An arginine on a strand of this Agaricomycetes carbonic anhydrase offered a binder both a long side chain to lie against and a hydrogen-bonding partner. Nearby helices carried a hydrophobic patch bordered by charged residues.

The target sequence was: MSTAQSLLHSNAQWAQEVQSSDPDFCRNSAKGQSPHTLWIGCADSRVPESVITAVMPGAIFTHRNIANQFHPDDNNVLSVLEFAVNYLKVKNVVIVGHSECGGAAACLGAVQRENFDPEDFVTMPGTPADAPLNRWLKPLTRLAATLGVSTTPPKVALPVVIEESVKRQVENVCESEVIVGAWTKGQEVHVHGWVYELAEGRLRDLGISRGC

The 73-residue minibinder began as: QAEFYPNSDTTEERILKLQLLINIYERRIAVIENGGDNPDLDKPTGPYAPKSNYPMDKEYLRALKEKLAELQQ

All structures and effects on binding were computed rather than measured. Initially, the binder's N-terminal loop ran along that arginine, target Arg204, its first helix covered target Leu147, Val149, Val156 and Val160, and its second helix reached target Arg210. Each mutant was compared with the baseline, the best design up to that point.

Once A2P/K43D/T45S/P50N was in the sequence, predicted affinity was higher. Binder Pro50 had rested against target Trp183 and Arg210, whereas Asn50 hydrogen-bonded to target Arg168 and Glu175 and lay against Glu171. An amide can both donate and accept hydrogen bonds, which may suit such mixed charges. The other mutated positions made little contact, but no mutation was tested alone. All four entered the baseline.

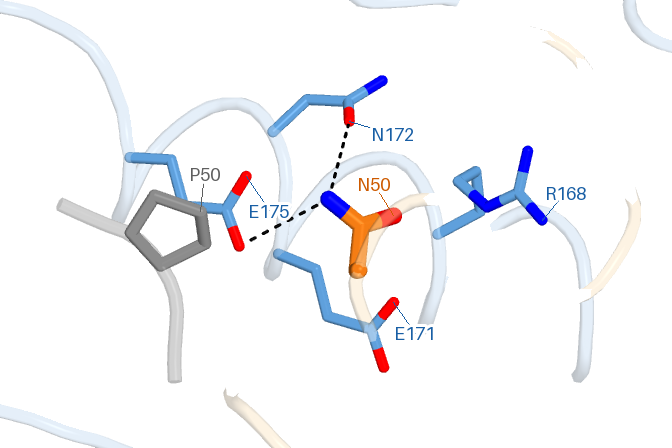
P50N near target Arg168, Glu171 and Glu175, with the old side chain gray, the new one orange and target residues blue. These views use one predicted model apiece and draw its polar contacts as dashes; the text goes by what most predictions agree on, which may be fewer bonds.

Against the target, Q1D/I24F was computed to be strongly unfavorable. Binder Phe24 kept the isoleucine's contact with target Leu147 and added Thr146, while Asp1 made no lasting contact. The N-terminal loop lost hydrogen bonds to target Asp205 and Glu200, perhaps because the larger ring changed how the binder sat.

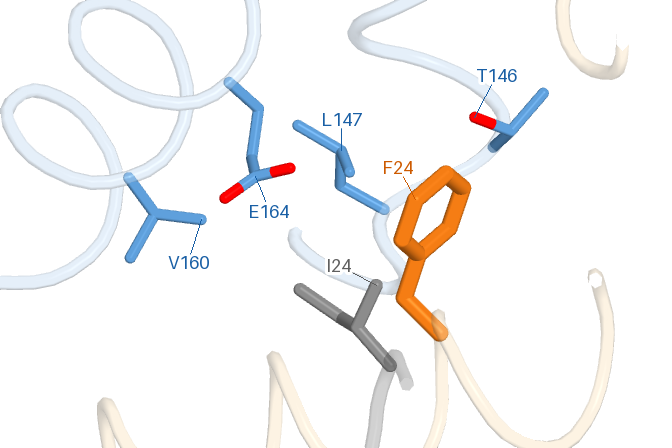
I24F beside target Thr146, Leu147, Val160 and Glu164.

In the modelled complex, E3D/M56Y was an affinity-enhancing change. Binder Asp3 preserved the backbone pairing with target Asp205, and Tyr56 lay against target Arg210 as methionine had. Binder Phe4 gained a backbone hydrogen bond to target Arg204, but other hydrogen bonds disappeared, leaving no clear explanation. Both mutations were carried forward.

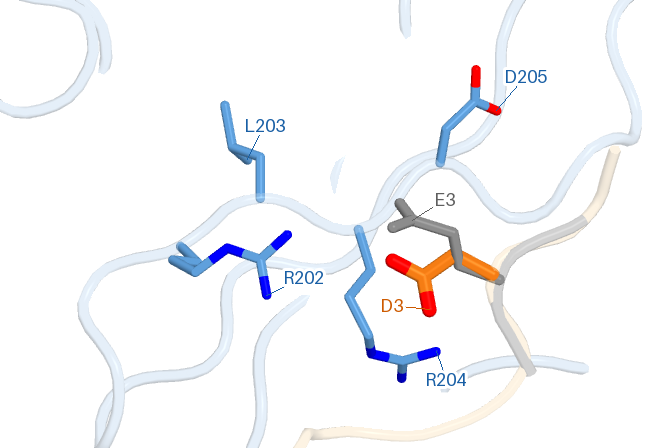
E3D alongside target Arg202, Arg204 and Asp205.

With P2Y/P6R/A49D/D57G in place, affinity was expected to be lower. Binder Arg6 added a salt bridge to target Glu100, but Gly57 gave up one to target Lys167, and Asp49 lost alanine's contact with target Arg168. The binder shifted and its backbone pairing with Asp205 broke, losses that plausibly outweighed the new charge pair.

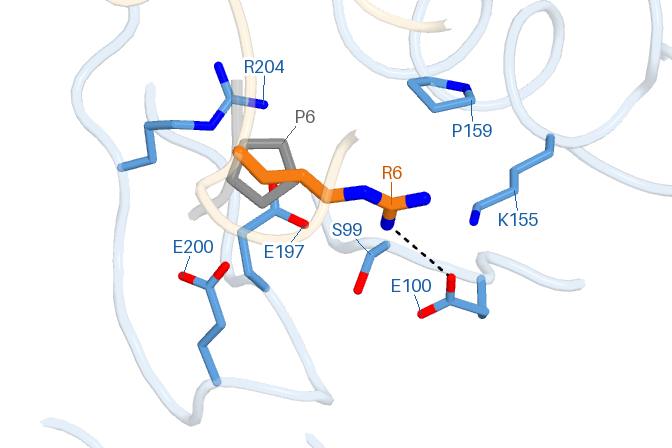
P6R among target Glu100, Glu197, Glu200 and Arg204.

D3Q/S8Y had essentially no predicted effect on binding to the target. Binder Gln3 added a hydrogen bond to the backbone of target Asp205. Tyr8 exchanged serine's backbone hydrogen bond to target Glu200 for a bond to Glu197 and packing against Ala199 and Glu200. Gains and losses may have cancelled, and the baseline stood.

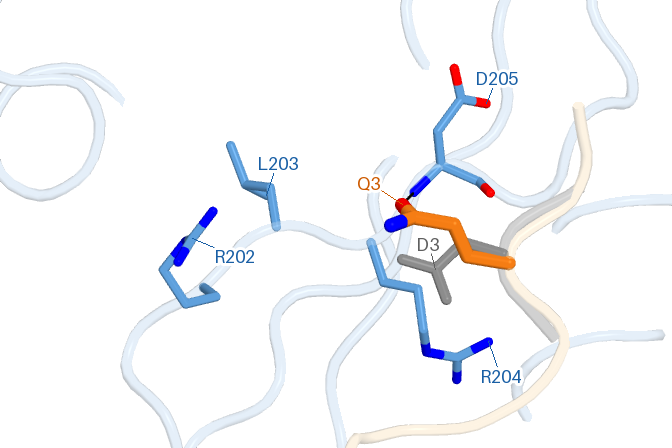
D3Q next to target Leu203, Arg204 and Asp205.

For the bound minibinder, Q1S/F4S was predicted to be an affinity-reducing change. Position 1 still only grazed the target. Binder Ser4 touched target Arg204 without the backbone hydrogen bond Phe4 had made, and neighboring Asp3 lost its hold on Arg204 and Asp205. A side chain can shape its own backbone, so phenylalanine may have kept this loop aligned.

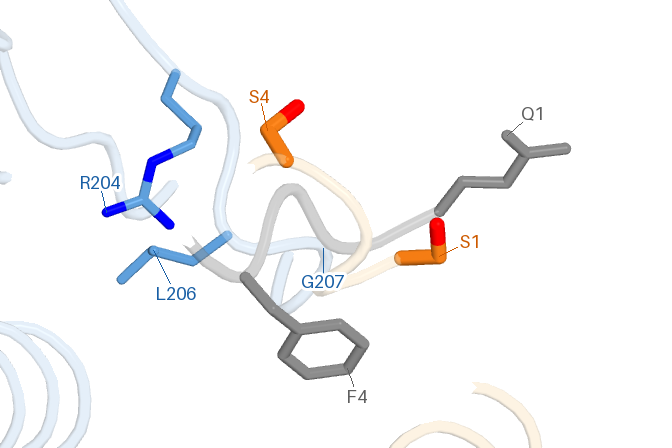
F4S and Q1S with target Arg204, Leu206 and Gly207.

Once F4R/L21V/R27K/Y56L was introduced, computed affinity was far lower. Binder Arg4 formed a salt bridge with target Glu163, but the loop again lost backbone bonds to Arg204 and Asp205. The smaller Val21 no longer reached target Glu164, and Lys27 lacked arginine's hydrogen bond to the backbone of target Thr146. Leu56 still met target Arg210. Several losses probably added up.

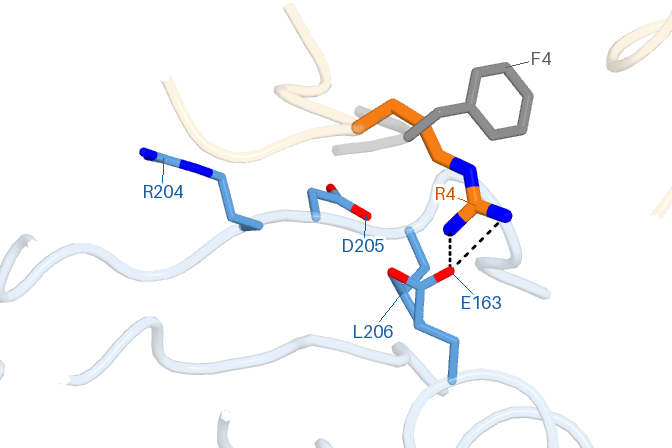
F4R near target Glu163, Arg204 and Asp205.

Toward the target, D3Q/G46K was predicted to be favorable. Binder Gln3 again added a hydrogen bond to the Asp205 backbone. Lys46 only brushed target Thr146 and lost glycine's backbone bond to target Arg168, but binder Pro39 now bonded to that arginine, and binder Leu41 settled against target Arg142. A rearranged middle loop may have helped, although neither mutation was isolated. Both joined the baseline.

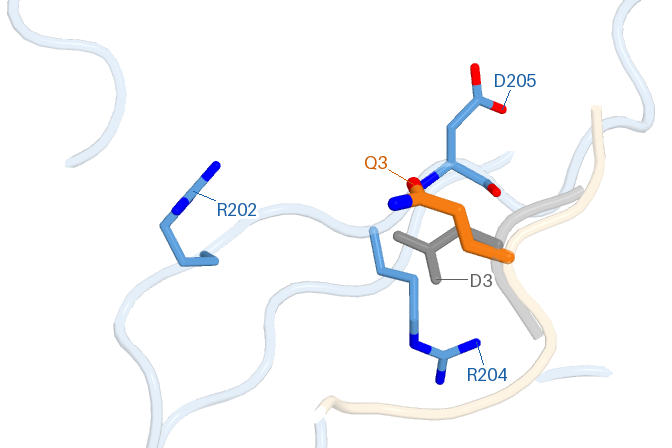
D3Q beside target Arg202, Arg204 and Asp205.

In the computed complex, P6W/S8A/L20Y/D40W was a strongly affinity-reducing change. Binder Trp6 touched more of the target than proline had, yet binder positions 7 and 8 lost their backbone bonds to target Glu200. Tyr20 left the leucine's place against target Val149 and Val160 to hydrogen-bond with Thr152, while Trp40 remained peripheral. The added bulk seemingly displaced useful contacts.

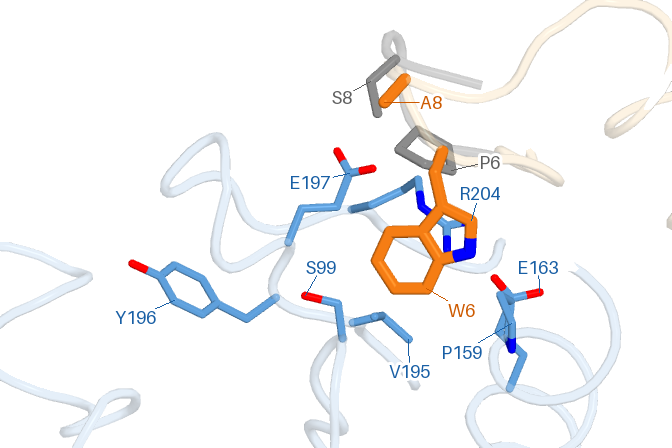
P6W and S8A with target Ser99, Pro159, Val195 and Glu197.

With N23F/N53L in the sequence, predicted affinity fell. Binder position 23 had no persistent contact before or after. Leu53 still lay against target Glu171 but could not reproduce asparagine's hydrogen bonds to Glu171 and Arg210, suggesting that a purely hydrophobic side chain fitted this charged patch poorly.

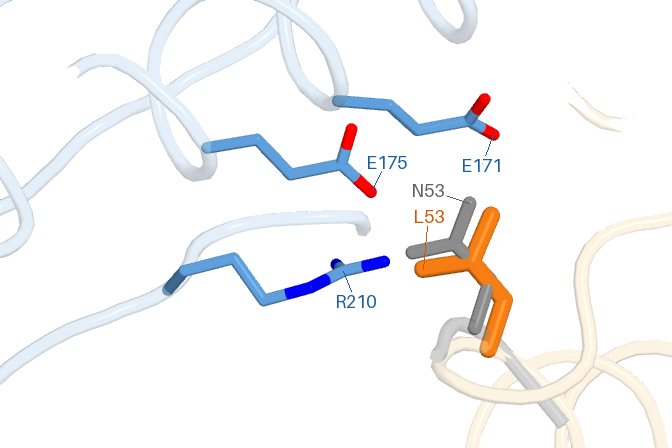
N53L among target Glu171, Glu175 and Arg210.

N7E/N53L was modelled as unfavorable for binding the target. Binder Glu7 retained the backbone bond to target Glu200, while Leu53 again forfeited the asparagine's hydrogen bonds. A similar decline with a different companion mutation strengthened the case against leucine here.

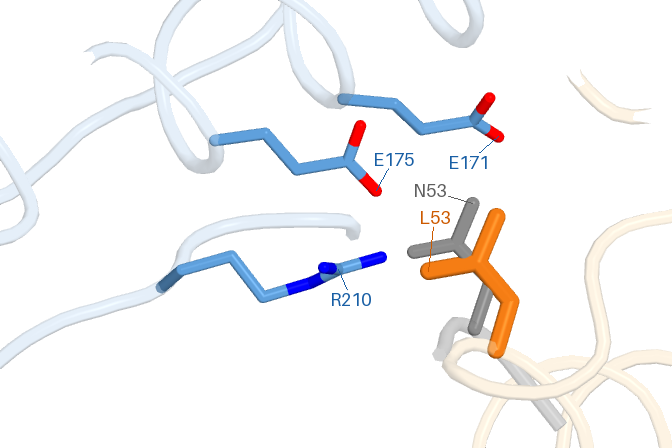
N53L with target Glu171, Glu175 and Arg210.

For the binder on its target, I24F/D40H was predicted to be a sharply affinity-reducing change. Binder His40 lost only a glancing contact with target Arg168. Phe24 again spread onto target Thr146, and binder Leu20 moved off target Val149 and Val160. Both mutants containing Phe24 fared much worse, implying that the ring was too bulky for the helix to sit well.

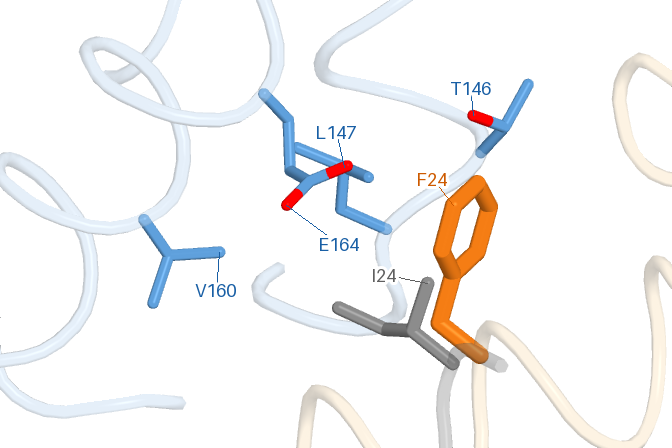
I24F near target Thr146, Leu147 and Val160.

Once P6H/Y56W was present, modelled affinity was lower. Binder His6 kept proline's contact with target Glu197 and added a hydrogen bond to Glu200, while Trp56 stayed against target Arg210. However, binder Ser8 lost its backbone bond to Glu200, and binder Arg27 its bond to target Thr146. Either larger ring could have disturbed the fit.

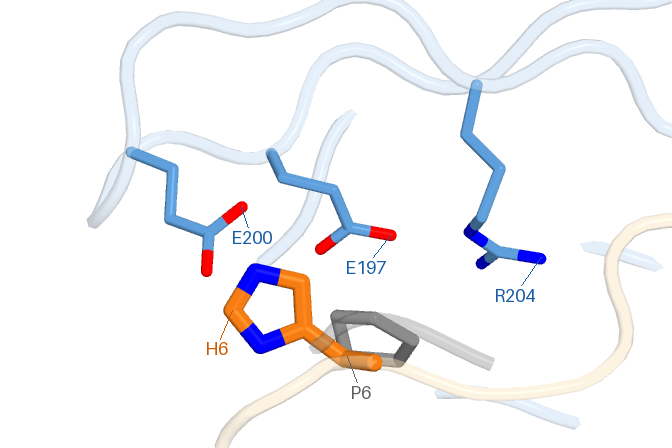
P6H beside target Glu197, Glu200 and Arg204.

Against the target, S8Y/D57F was expected to be unfavorable. Binder Tyr8 again traded the backbone bond to target Glu200 for a bond to Glu197. Phe57 removed a negative charge near target Glu171 but found no stable partner, and binder Pro2 and Tyr60 came away from target Gly207 and Ile208, respectively. Relieving an apparent repulsion was evidently not enough.

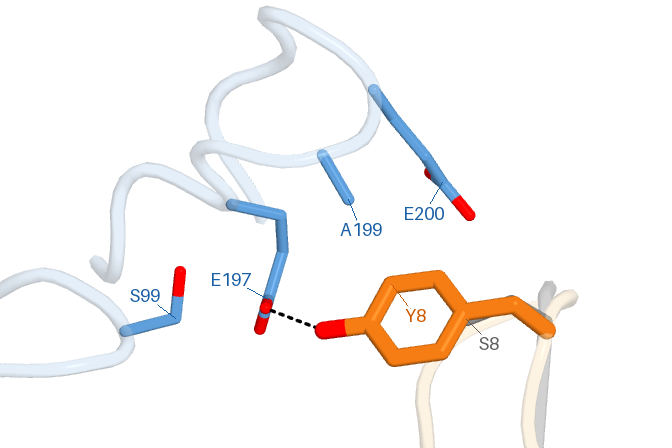
S8Y near target Glu197, Ala199 and Glu200.

In the modelled complex, N50K/N53W was a roughly affinity-neutral change. Binder Lys50 turned a hydrogen bond with target Glu175 into a salt bridge. Trp53 lost asparagine's hydrogen bonds but covered target Glu171, Cys174 and Arg210 and, unlike leucine, donated a hydrogen bond to Glu175. These contacts may have compensated, and the baseline was retained.

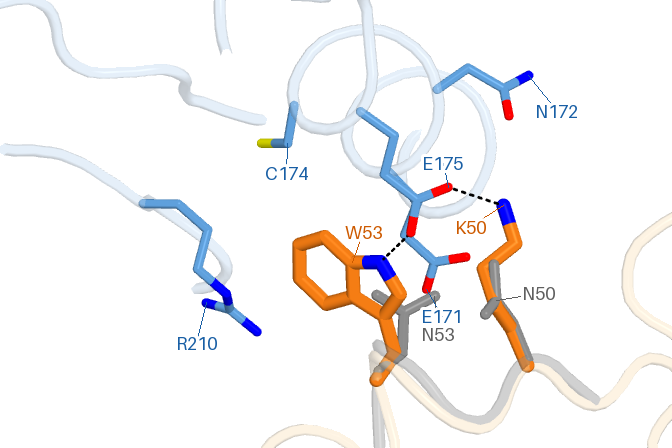
N53W and N50K among target Glu171, Cys174, Glu175 and Arg210.

The best design overall carried A2P/E3Q/K43D/T45S/G46K/P50N/M56Y and was predicted to bind far better than the start, with a confidently modelled interface.

Its sequence was: QPQFYPNSDTTEERILKLQLLINIYERRIAVIENGGDNPDLDDPSKPYANKSNYPYDKEYLRALKEKLAELQQ

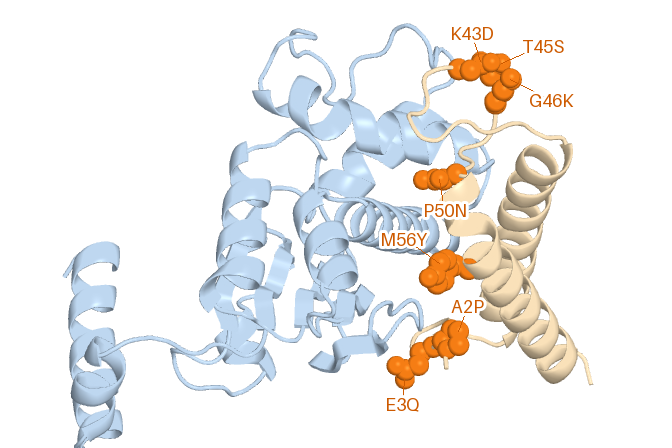
The final complex, with the target pale blue, the binder pale orange and side chains that differ from the start as orange spheres.

The predictions favored an N-terminal loop whose backbone stayed bonded to target Glu200, Arg204 and Asp205, as it did with binder Gln3, Phe4, Pro6 and Ser8. On the binder's first helix, they favored aliphatic Leu16, Leu20, Leu21 and Ile24 over the hydrophobic patch, edged by salt bridges from Glu13, Lys17 and Arg28 and a hydrogen bond from Arg27, though several of these were never varied. Around target Glu171, Glu175 and Arg210, they favored hydrogen-bonding side chains at binder positions 50 and 53, with Tyr56 packed alongside. With the caution that mutations always came in groups, they argued against aromatic rings at binder positions 20 and 24, leucine at 53, replacing Phe4, and new side-chain contacts bought at the cost of the loop's backbone pairing.